# Tuning a minibinder against a DUF5655 protein, swap by swap

The target, a DUF5655 domain-containing protein from Tetragenococcus halophilus (possibly one domain of it): YKTKRVLFVSFVKKVKKAIEFNAGPDLAMDYPIFLCAKLELISKGNEESQALYHSIKQAILDWDPNIQVTANKHYVSFKRKTNFCDIAIQKKQVKIWLNAKMGDLDDSQNIFRDVTNIGHYGNGDYEVSIQYDTNVEYILSVIKQAWMRGK

The starting binder, 91 residues long: SIEEAEKELKEVRKEVDEVIMKFVKVFVSDDDDDEEVDEEKEKLAEKAKSLGDKLIYIMIYLKKNGADPALISRAVNVLIELAAVLEKLKS

Folding the sequences together gives this model.
């Protein structure tokens, strides 16, 4: 175990050097904070909330594998050039914000809440809280509109 | 080929997501004295190491062969997510 741990620590250093070399020195200096932030955000959810988040993430990345997924202080951001969707993983639910002005998206089922004048995390006027039994395909159809508008 | 490397990156992305899901379950337990938890942590460490080696190879291959910077960036982002798991398993 001790020998395996020494080899494992060496491997972790190899990984960090590979990230530093490929991402540049400025991003490398922030790696310890960045490395932990995403796990911290995901770990706030129960098993179902985490699975729901990963399902949504996979679907979004299937649209365009080049979409960047980054961790902010309170949520995970999905970005093209700017973020179009921000997601907070909560204990029993997943909360989603879409970066669009209210009225710009076709939310025919009126599932998203207008948060224009409410203090909230995430960018934009659209907010929804969903659970594992939610119709994810409909939610994704609205997220896709924000993705297409975000350029 | 670059196309084969992109296909392998897609598979590695899925495996990294599975490792993250399993890791959060094990790490949230916060029971370092549980022998079953220690075995699961060791399995996750071995899987994460295997995936990390694959990602590093893919990144080097893509850079050597002049792949689109966006594709290289995808590989780097997957490695960053995996590195978060590696840091927690190291400590």
């Amino acid at each position: 175990y001790k020998t395996k741990r020494v080899l494992f620590v060496s491997f972790v250093k190899k990984v960090k050097k590979a990230i530093e070399f490929n991402a540049g020195p400025d991003l490398a200096m922030d790696y310890p904070i960045f490395l932990c932030a995403k796990l911290e955000l995901i770990s706030k959810g129960n098993e179902e909330s985490q699975a729901l988040y990963h399902s949504i993430k996979q679907a979004i990345l299937d649209w365009d594998p080049n979409i960047q997924v980054t961790a902010n202080k309170h949520y995970v951001s999905f970005k093209r050039k700017t973020n179009f969707c921000d997601i907070a993983i909560q204990k029993k639910q997943v909360k989603i914000w879409l970066n669009a002005k209210m009225g710009d998206l076709d939310d025919s089922q009126n599932i998203f809440r207008d948060v224009t004048n409410i203090g909230h995390y995430g960018n934009g006027d659209y907010e929804v809280s969903i659970q594992y039994d939610t119709n994810v395909e409909y939610i994704l159809s609205v997220i896709k509109q924000a993705w297409m508008r975000g350029k | 080929s670059i196309e084969e490397a992109e296909k392998e990156l897609k598979e590695v992305r899925k495996e990294v997501d599975e490792v993250i899901m399993k890791f959060v379950k094990v790490f949230v337990s916060d029971d370092d004295d549980d022998e079953e938890v220690d075995e699961e942590k060791e399995k996750l460490a071995e899987k994460a190491k295997s995936l990390g080696d694959k990602l590093i190879y893919i990144m080097i291959y893509l850079k050597k062969n002049g792949a689109d910077p966006a594709l290289i960036s995808r590989a780097v982002n997957v490695l960053i997510e995996l590195a978060a798991v590696l840091e927690k398993l190291k400590s």

The site is a mostly helical surface of the target, bordered by loops and a short stretch of strand, with both nonpolar and charged side chains. Every structure and binding effect here is inferred by computation, not observed in an experiment.

Each design makes one swap in the reference, the best binder so far. The first reference is the starting binder, which has no reliably modelled position on the target.

## Design 1

Should we worry about isoleucine in place of the binder's Glu87?

Prediction: Yes, binding worsens. The swap trades a charge on helix 3 for a branched hydrocarbon. Neither version docks convincingly, so contacts cannot explain the loss.

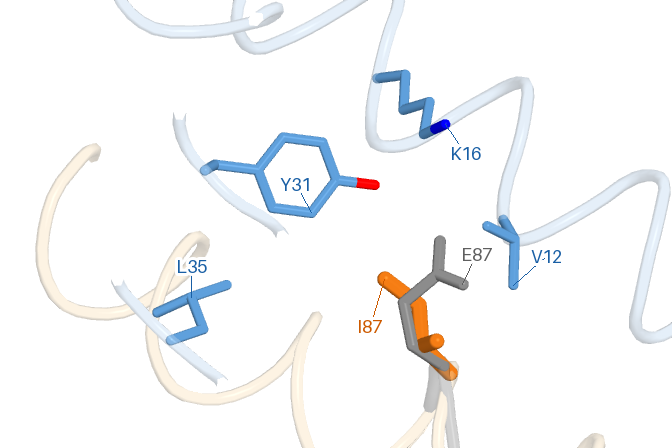
Isoleucine in place of Glu87 near target Val12, Lys16, Tyr31 and Leu35, with the old side chain gray, the new one orange and target residues blue. Each close-up shows one of several predicted models, with close polar atoms joined by dashes; a bond that most other predictions lack is treated as absent in the text.

## Design 2

How should phenylalanine in place of the binder's Leu79 compare with the reference?

Prediction: Binding is likely impaired. This helix 3 position stays nonpolar but becomes larger and more rigid. Placement remains uncertain, and so does the cause.

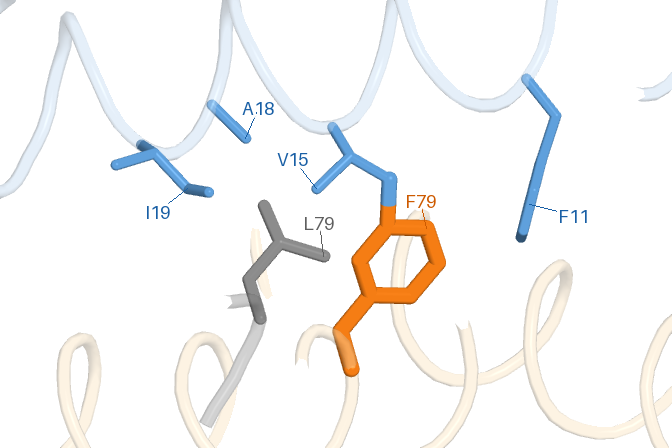
Phenylalanine in place of Leu79, with target Phe11, Val15, Ala18 and Ile19.

## Design 3

Does tryptophan in place of the binder's Leu86 leave affinity intact?

Prediction: No, affinity drops. A double ring on helix 3 needs much more room than leucine, but without a trustworthy pose, crowding is only a guess.

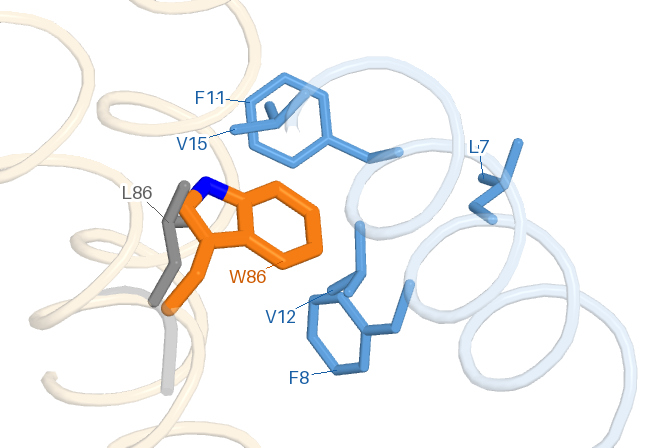
Tryptophan in place of Leu86, with target Phe8, Phe11, Val12 and Val15.

## Design 4

Does isoleucine in place of the binder's Lys14 improve the fit?

Prediction: Yes, binding improves, and a credible pose appears. Ile14, on helix 1, only grazes the target's Gln58, too little to explain the gain. Removing a flexible, charged side chain may help the helix settle. This design becomes the reference.

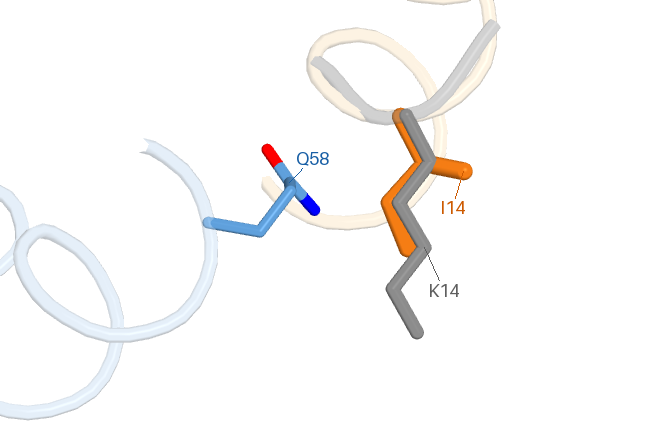
Isoleucine in place of Lys14, with target Gln58.

## Design 5

Does alanine in place of the binder's Lys90 help or hurt?

Prediction: It hurts badly. At the end of helix 3, Lys90 lies against the target's Phe8, Val9 and Val12 and makes a backbone hydrogen bond with Arg5. Alanine removes a positive charge close to the target's Lys16, yet the pose becomes unreliable. Lysine's long hydrocarbon stem probably matters more than that repulsion.

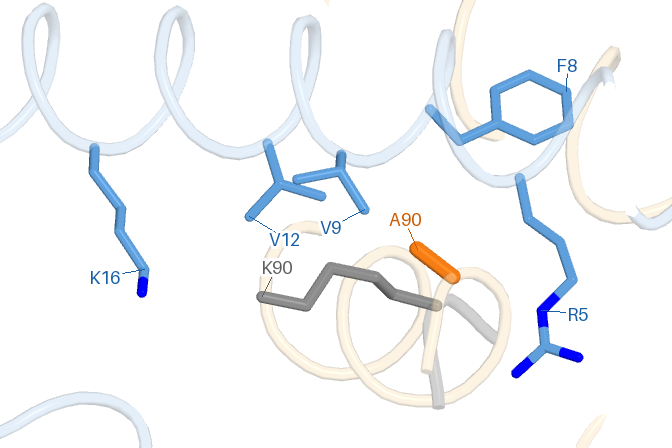
Alanine in place of Lys90, with target Arg5, Phe8, Val9, Val12 and Lys16.

## Design 6

Would arginine in place of the binder's Ala45 hurt its grip?

Prediction: Yes, severely. Ala45, on helix 2, rests against the target's Phe8. With arginine the binder no longer docks dependably, suggesting that this spot cannot accommodate a long, charged side chain.

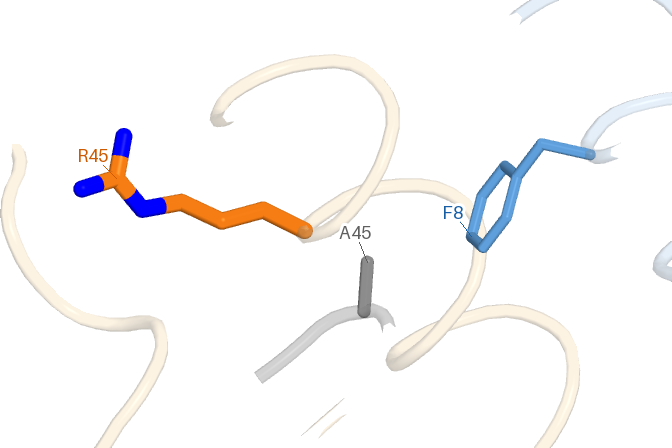
Arginine in place of Ala45, laid onto the earlier design's pose, with target Phe8.

## Design 7

Is tyrosine in place of the binder's Val28 cause for concern?

Prediction: No, it should greatly enhance binding. Both side chains meet the target's Ser43 from helix 1, where tyrosine offers a broader surface and a hydroxyl.

Elsewhere, binder Ile20 gains contact with target Leu39, binder Ala84 reaches target Cys36, and binder Arg74 hydrogen-bonds to the backbone of target Pro65. Binder Ile80 leaves target Leu35. The benefit may come from better seating overall. This design is the new reference.

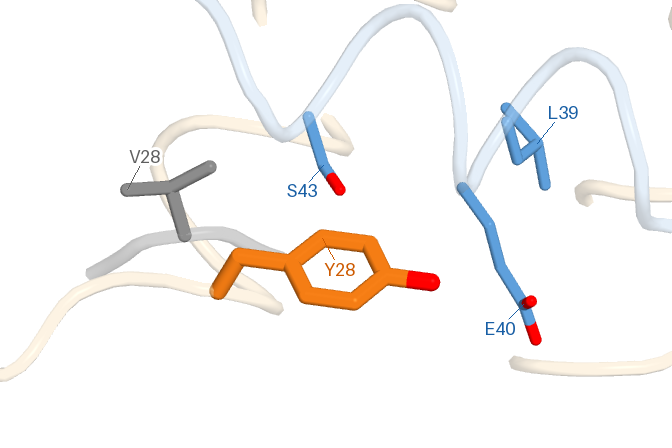
Tyrosine in place of Val28, with target Leu39, Glu40 and Ser43.

## Design 8

What should we expect from methionine in place of the binder's Ala83?

Prediction: Binding is likely comparable to the reference. On helix 3, alanine just brushes the target's Val15, Ile19 and Leu35, whereas methionine presses against Val12, Val15, Lys16 and Ile19. However, the binder's Ile20, Val76 and Leu79 each lose a contact, which may cancel the gain. Alanine stays.

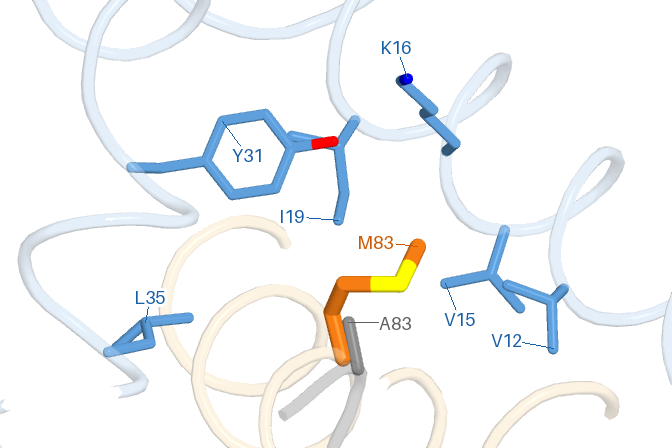
Methionine in place of Ala83, with target Val12, Val15, Lys16 and Ile19.

## Design 9

Does affinity survive alanine in place of the binder's Leu89?

Prediction: No, it drops sharply. Both residues touch the target's Phe8 from helix 3, but alanine offers less surface. Some contacts form elsewhere, while the binder's Lys10, Arg13 and Asp17 lose links to the target's Asp62, Gln58 and His54, respectively. The smaller side chain may let the whole binder tilt.

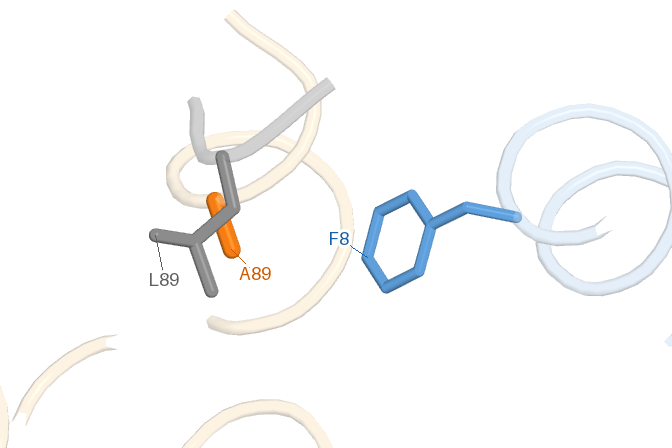
Alanine in place of Leu89, with target Phe8.

## Design 10

Does phenylalanine in place of the binder's Leu89 improve complementarity?

Prediction: No, binding worsens greatly. The ring still meets the target's Phe8, but the binder's Ile20, Val76 and Ala84 lose contact with the target's Leu39, Leu27 and Cys36. Since smaller and larger replacements both fare poorly, leucine's particular shape seems to matter.

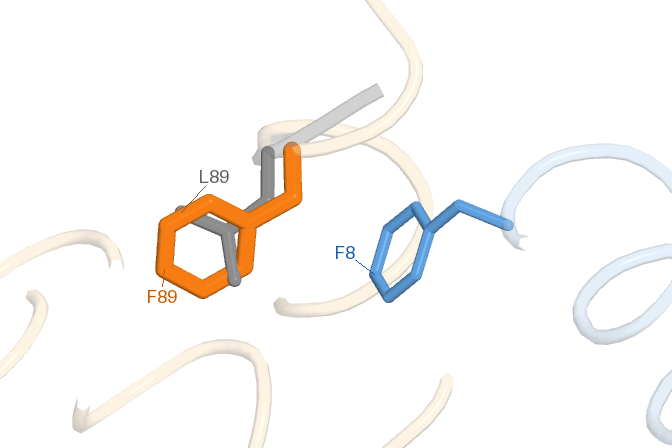
Phenylalanine in place of Leu89, with target Phe8.

## Design 11

Is tryptophan in place of the binder's Glu42 a help or a hindrance?

Prediction: It is a large hindrance. Glu42, on helix 2, forms a salt bridge with the target's Lys4. Tryptophan instead leans on Tyr1 and Lys4. Binder Ile80 regains target Leu35, but binder Ile20 and Val76 lose contacts. Bulk at this edge may unseat distant packing.

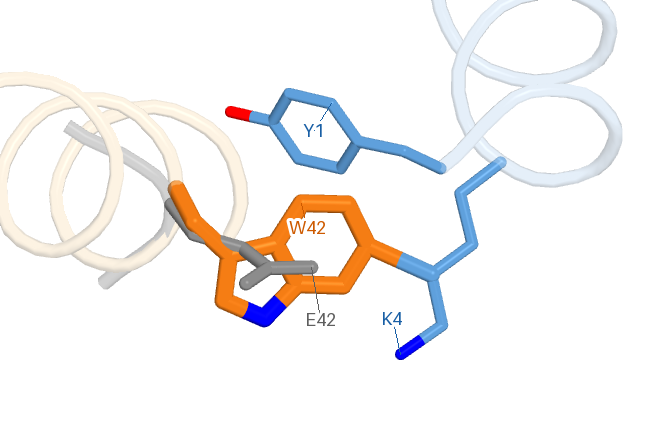
Tryptophan in place of Glu42, with target Tyr1 and Lys4.

## Design 12

Would arginine in place of the binder's Lys63 weaken its hold?

Prediction: Yes, it would. Both residues are positive and hydrogen-bond from helix 2 to the target's Asn22. Binder Ala84 loses contact with target Cys36, but the local contacts do not explain the decline.

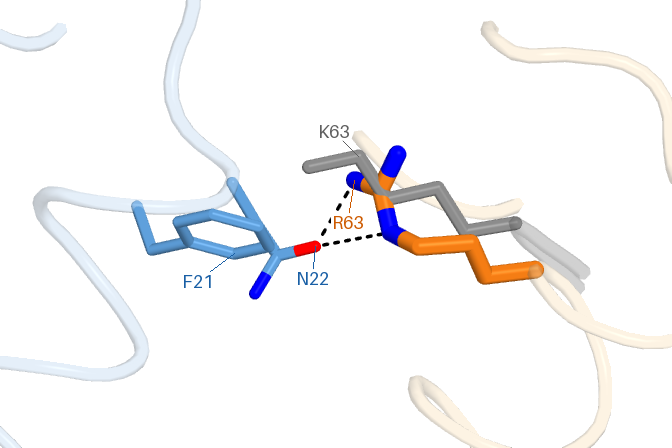
Arginine in place of Lys63, with target Phe21 and Asn22.

## Design 13

With Tyr28 now in the binder, should alanine in place of its Lys90 worry us?

Prediction: Yes, binding worsens greatly. This time the pose holds, along with the backbone bond to the target's Arg5 and contact with Phe8. Alanine cannot reach the target's Val9 or Val12, and binder Ala84 leaves target Cys36. Again, side-chain length appears valuable.

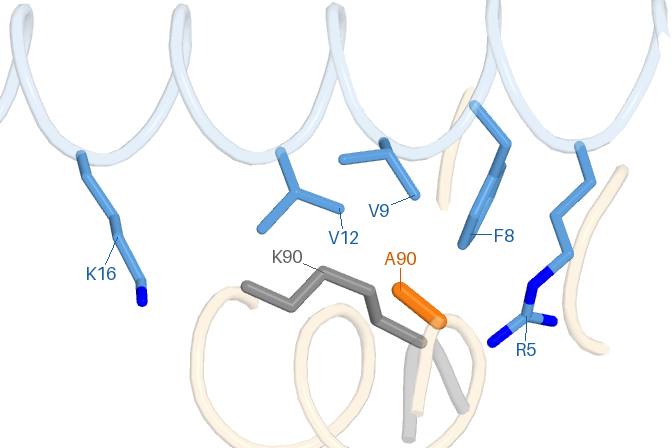
Alanine in place of Lys90, with target Arg5, Phe8, Val9, Val12 and Lys16.

## Design 14

How should asparagine in place of the binder's Ser73 fare?

Prediction: Binding is likely improved. On helix 3, serine skims the target's Gln68, and the longer asparagine also grazes Leu27. Binder Ile20 gains target Ile42, while binder Val76 leaves target Leu27 and binder Glu42 loses its salt bridge.

These mixed changes give no clear cause, though they suggest that the lost bridge alone does not explain design 11. This design becomes the reference.

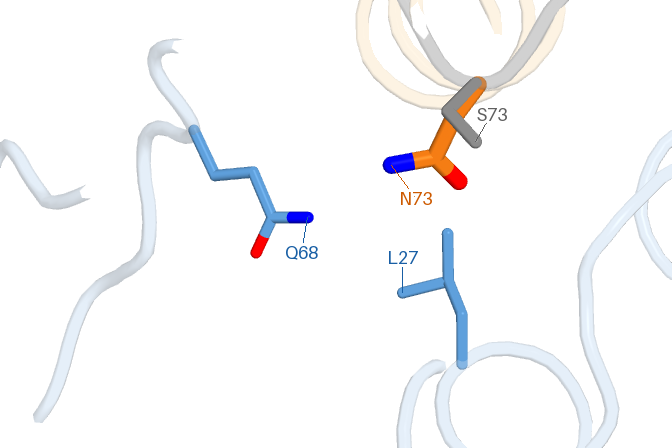
Asparagine in place of Ser73, with target Leu27 and Gln68.

## Design 15

Does isoleucine in place of the binder's Met59 preserve affinity?

Prediction: Yes, affinity is about the same. Either nonpolar side chain sits against the target's Asn22 from helix 2. The binder regains its Glu42 salt bridge and touches target Leu27 through Val76 and Asn77, but its Lys88 leaves target Cys36. Methionine stays.

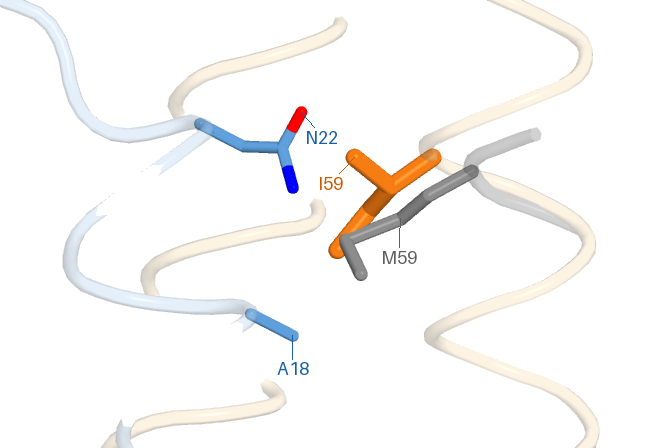
Isoleucine in place of Met59, with target Ala18 and Asn22.

## Design 16

In the current reference, does arginine in place of the binder's Ala45 make a better interface?

Prediction: No, binding is far worse. Alanine's contact with the target's Phe8 disappears, arginine finds no lasting partner, and the binder shifts. Binder Phe23 leaves target Leu39, and binder Val76 leaves target Asn22 and Ala23. As in design 6, arginine seems not to fit.

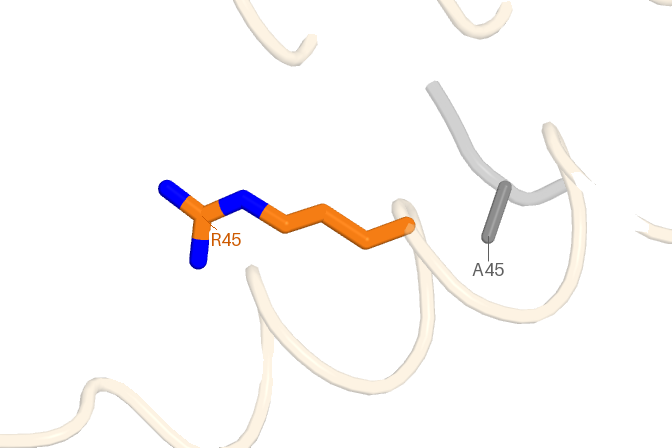
Arginine in place of Ala45, with the old binder laid onto the new pose and no target residue close enough to draw.

## Design 17

Does threonine in place of the binder's Val76 help or hurt?

Prediction: It hurts. Valine, on helix 3, nestles against the target's Ile19, Asn22 and Ala23. Threonine has a similar shape but only brushes the last two. Its hydroxyl probably suits Ile19 less well than a methyl does, and contacts gained elsewhere, including the binder's Glu42 salt bridge, do not compensate.

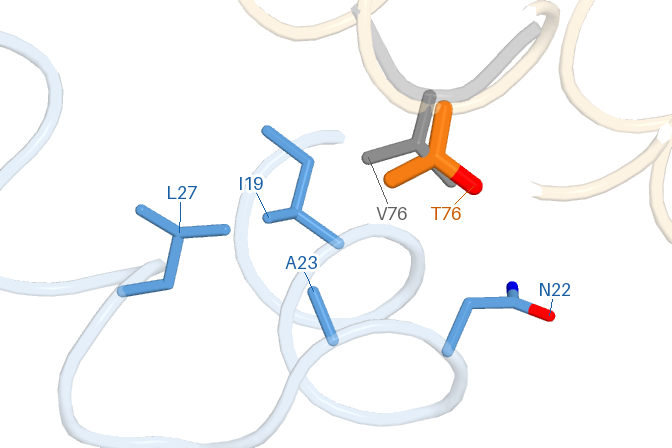
Threonine in place of Val76, with target Ile19, Asn22, Ala23 and Leu27.

## What this target wants

The best binder is design 14, which carries Ile14, Tyr28 and Asn73. It has a confidently modelled interface and is predicted to bind far better than the start.

Its sequence: SIEEAEKELKEVRIEVDEVIMKFVKVFYSDDDDDEEVDEEKEKLAEKAKSLGDKLIYIMIYLKKNGADPALINRAVNVLIELAAVLEKLKS

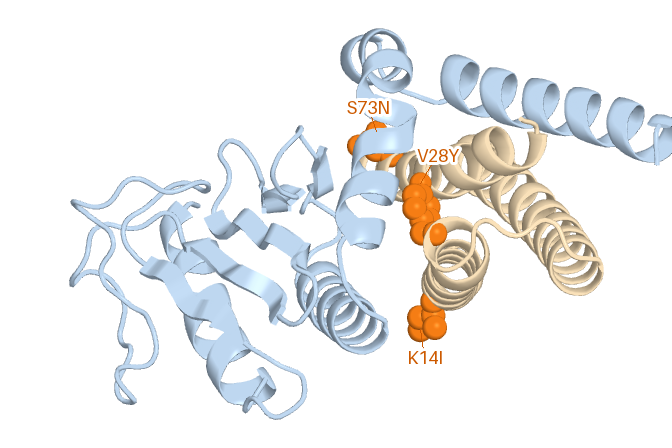
The final complex, with the target pale blue, the binder pale orange and side chains that differ from the start as orange spheres.

The predictions favor closely fitted packing around the target's Phe8: a small alanine at binder position 45, leucines at 86 and 89, and a long lysine at 90 that also reaches the target's Val9 and Val12. They favor nonpolar Val76 and Leu79 on the binder against the target's Ile19.

On binder helix 1, they favor isoleucine at 14 and especially tyrosine at 28, which in the final model touches the target's Ser43 and hydrogen-bonds to Glu40. Asparagine is preferred over serine at binder position 73, and lysine over arginine at 63.

Charged residues complete the modelled interface. Binder Glu87 pairs with target Lys16, which may explain why glutamate is favored over isoleucine there. Binder Lys10 and Arg13 pair with target Asp62, binder Asp17 and Glu81 with target Lys57, and binder Arg74 bonds to the backbone around target Pro65, though none of these five is tested by a swap.

The predictions disfavor aromatic replacements at binder positions 42, 79, 86 and 89, shortening 89 or 90 to alanine, arginine at 45 and a hydroxyl at 76. Methionine at 83 and isoleucine at 59 are tolerated without a predicted gain.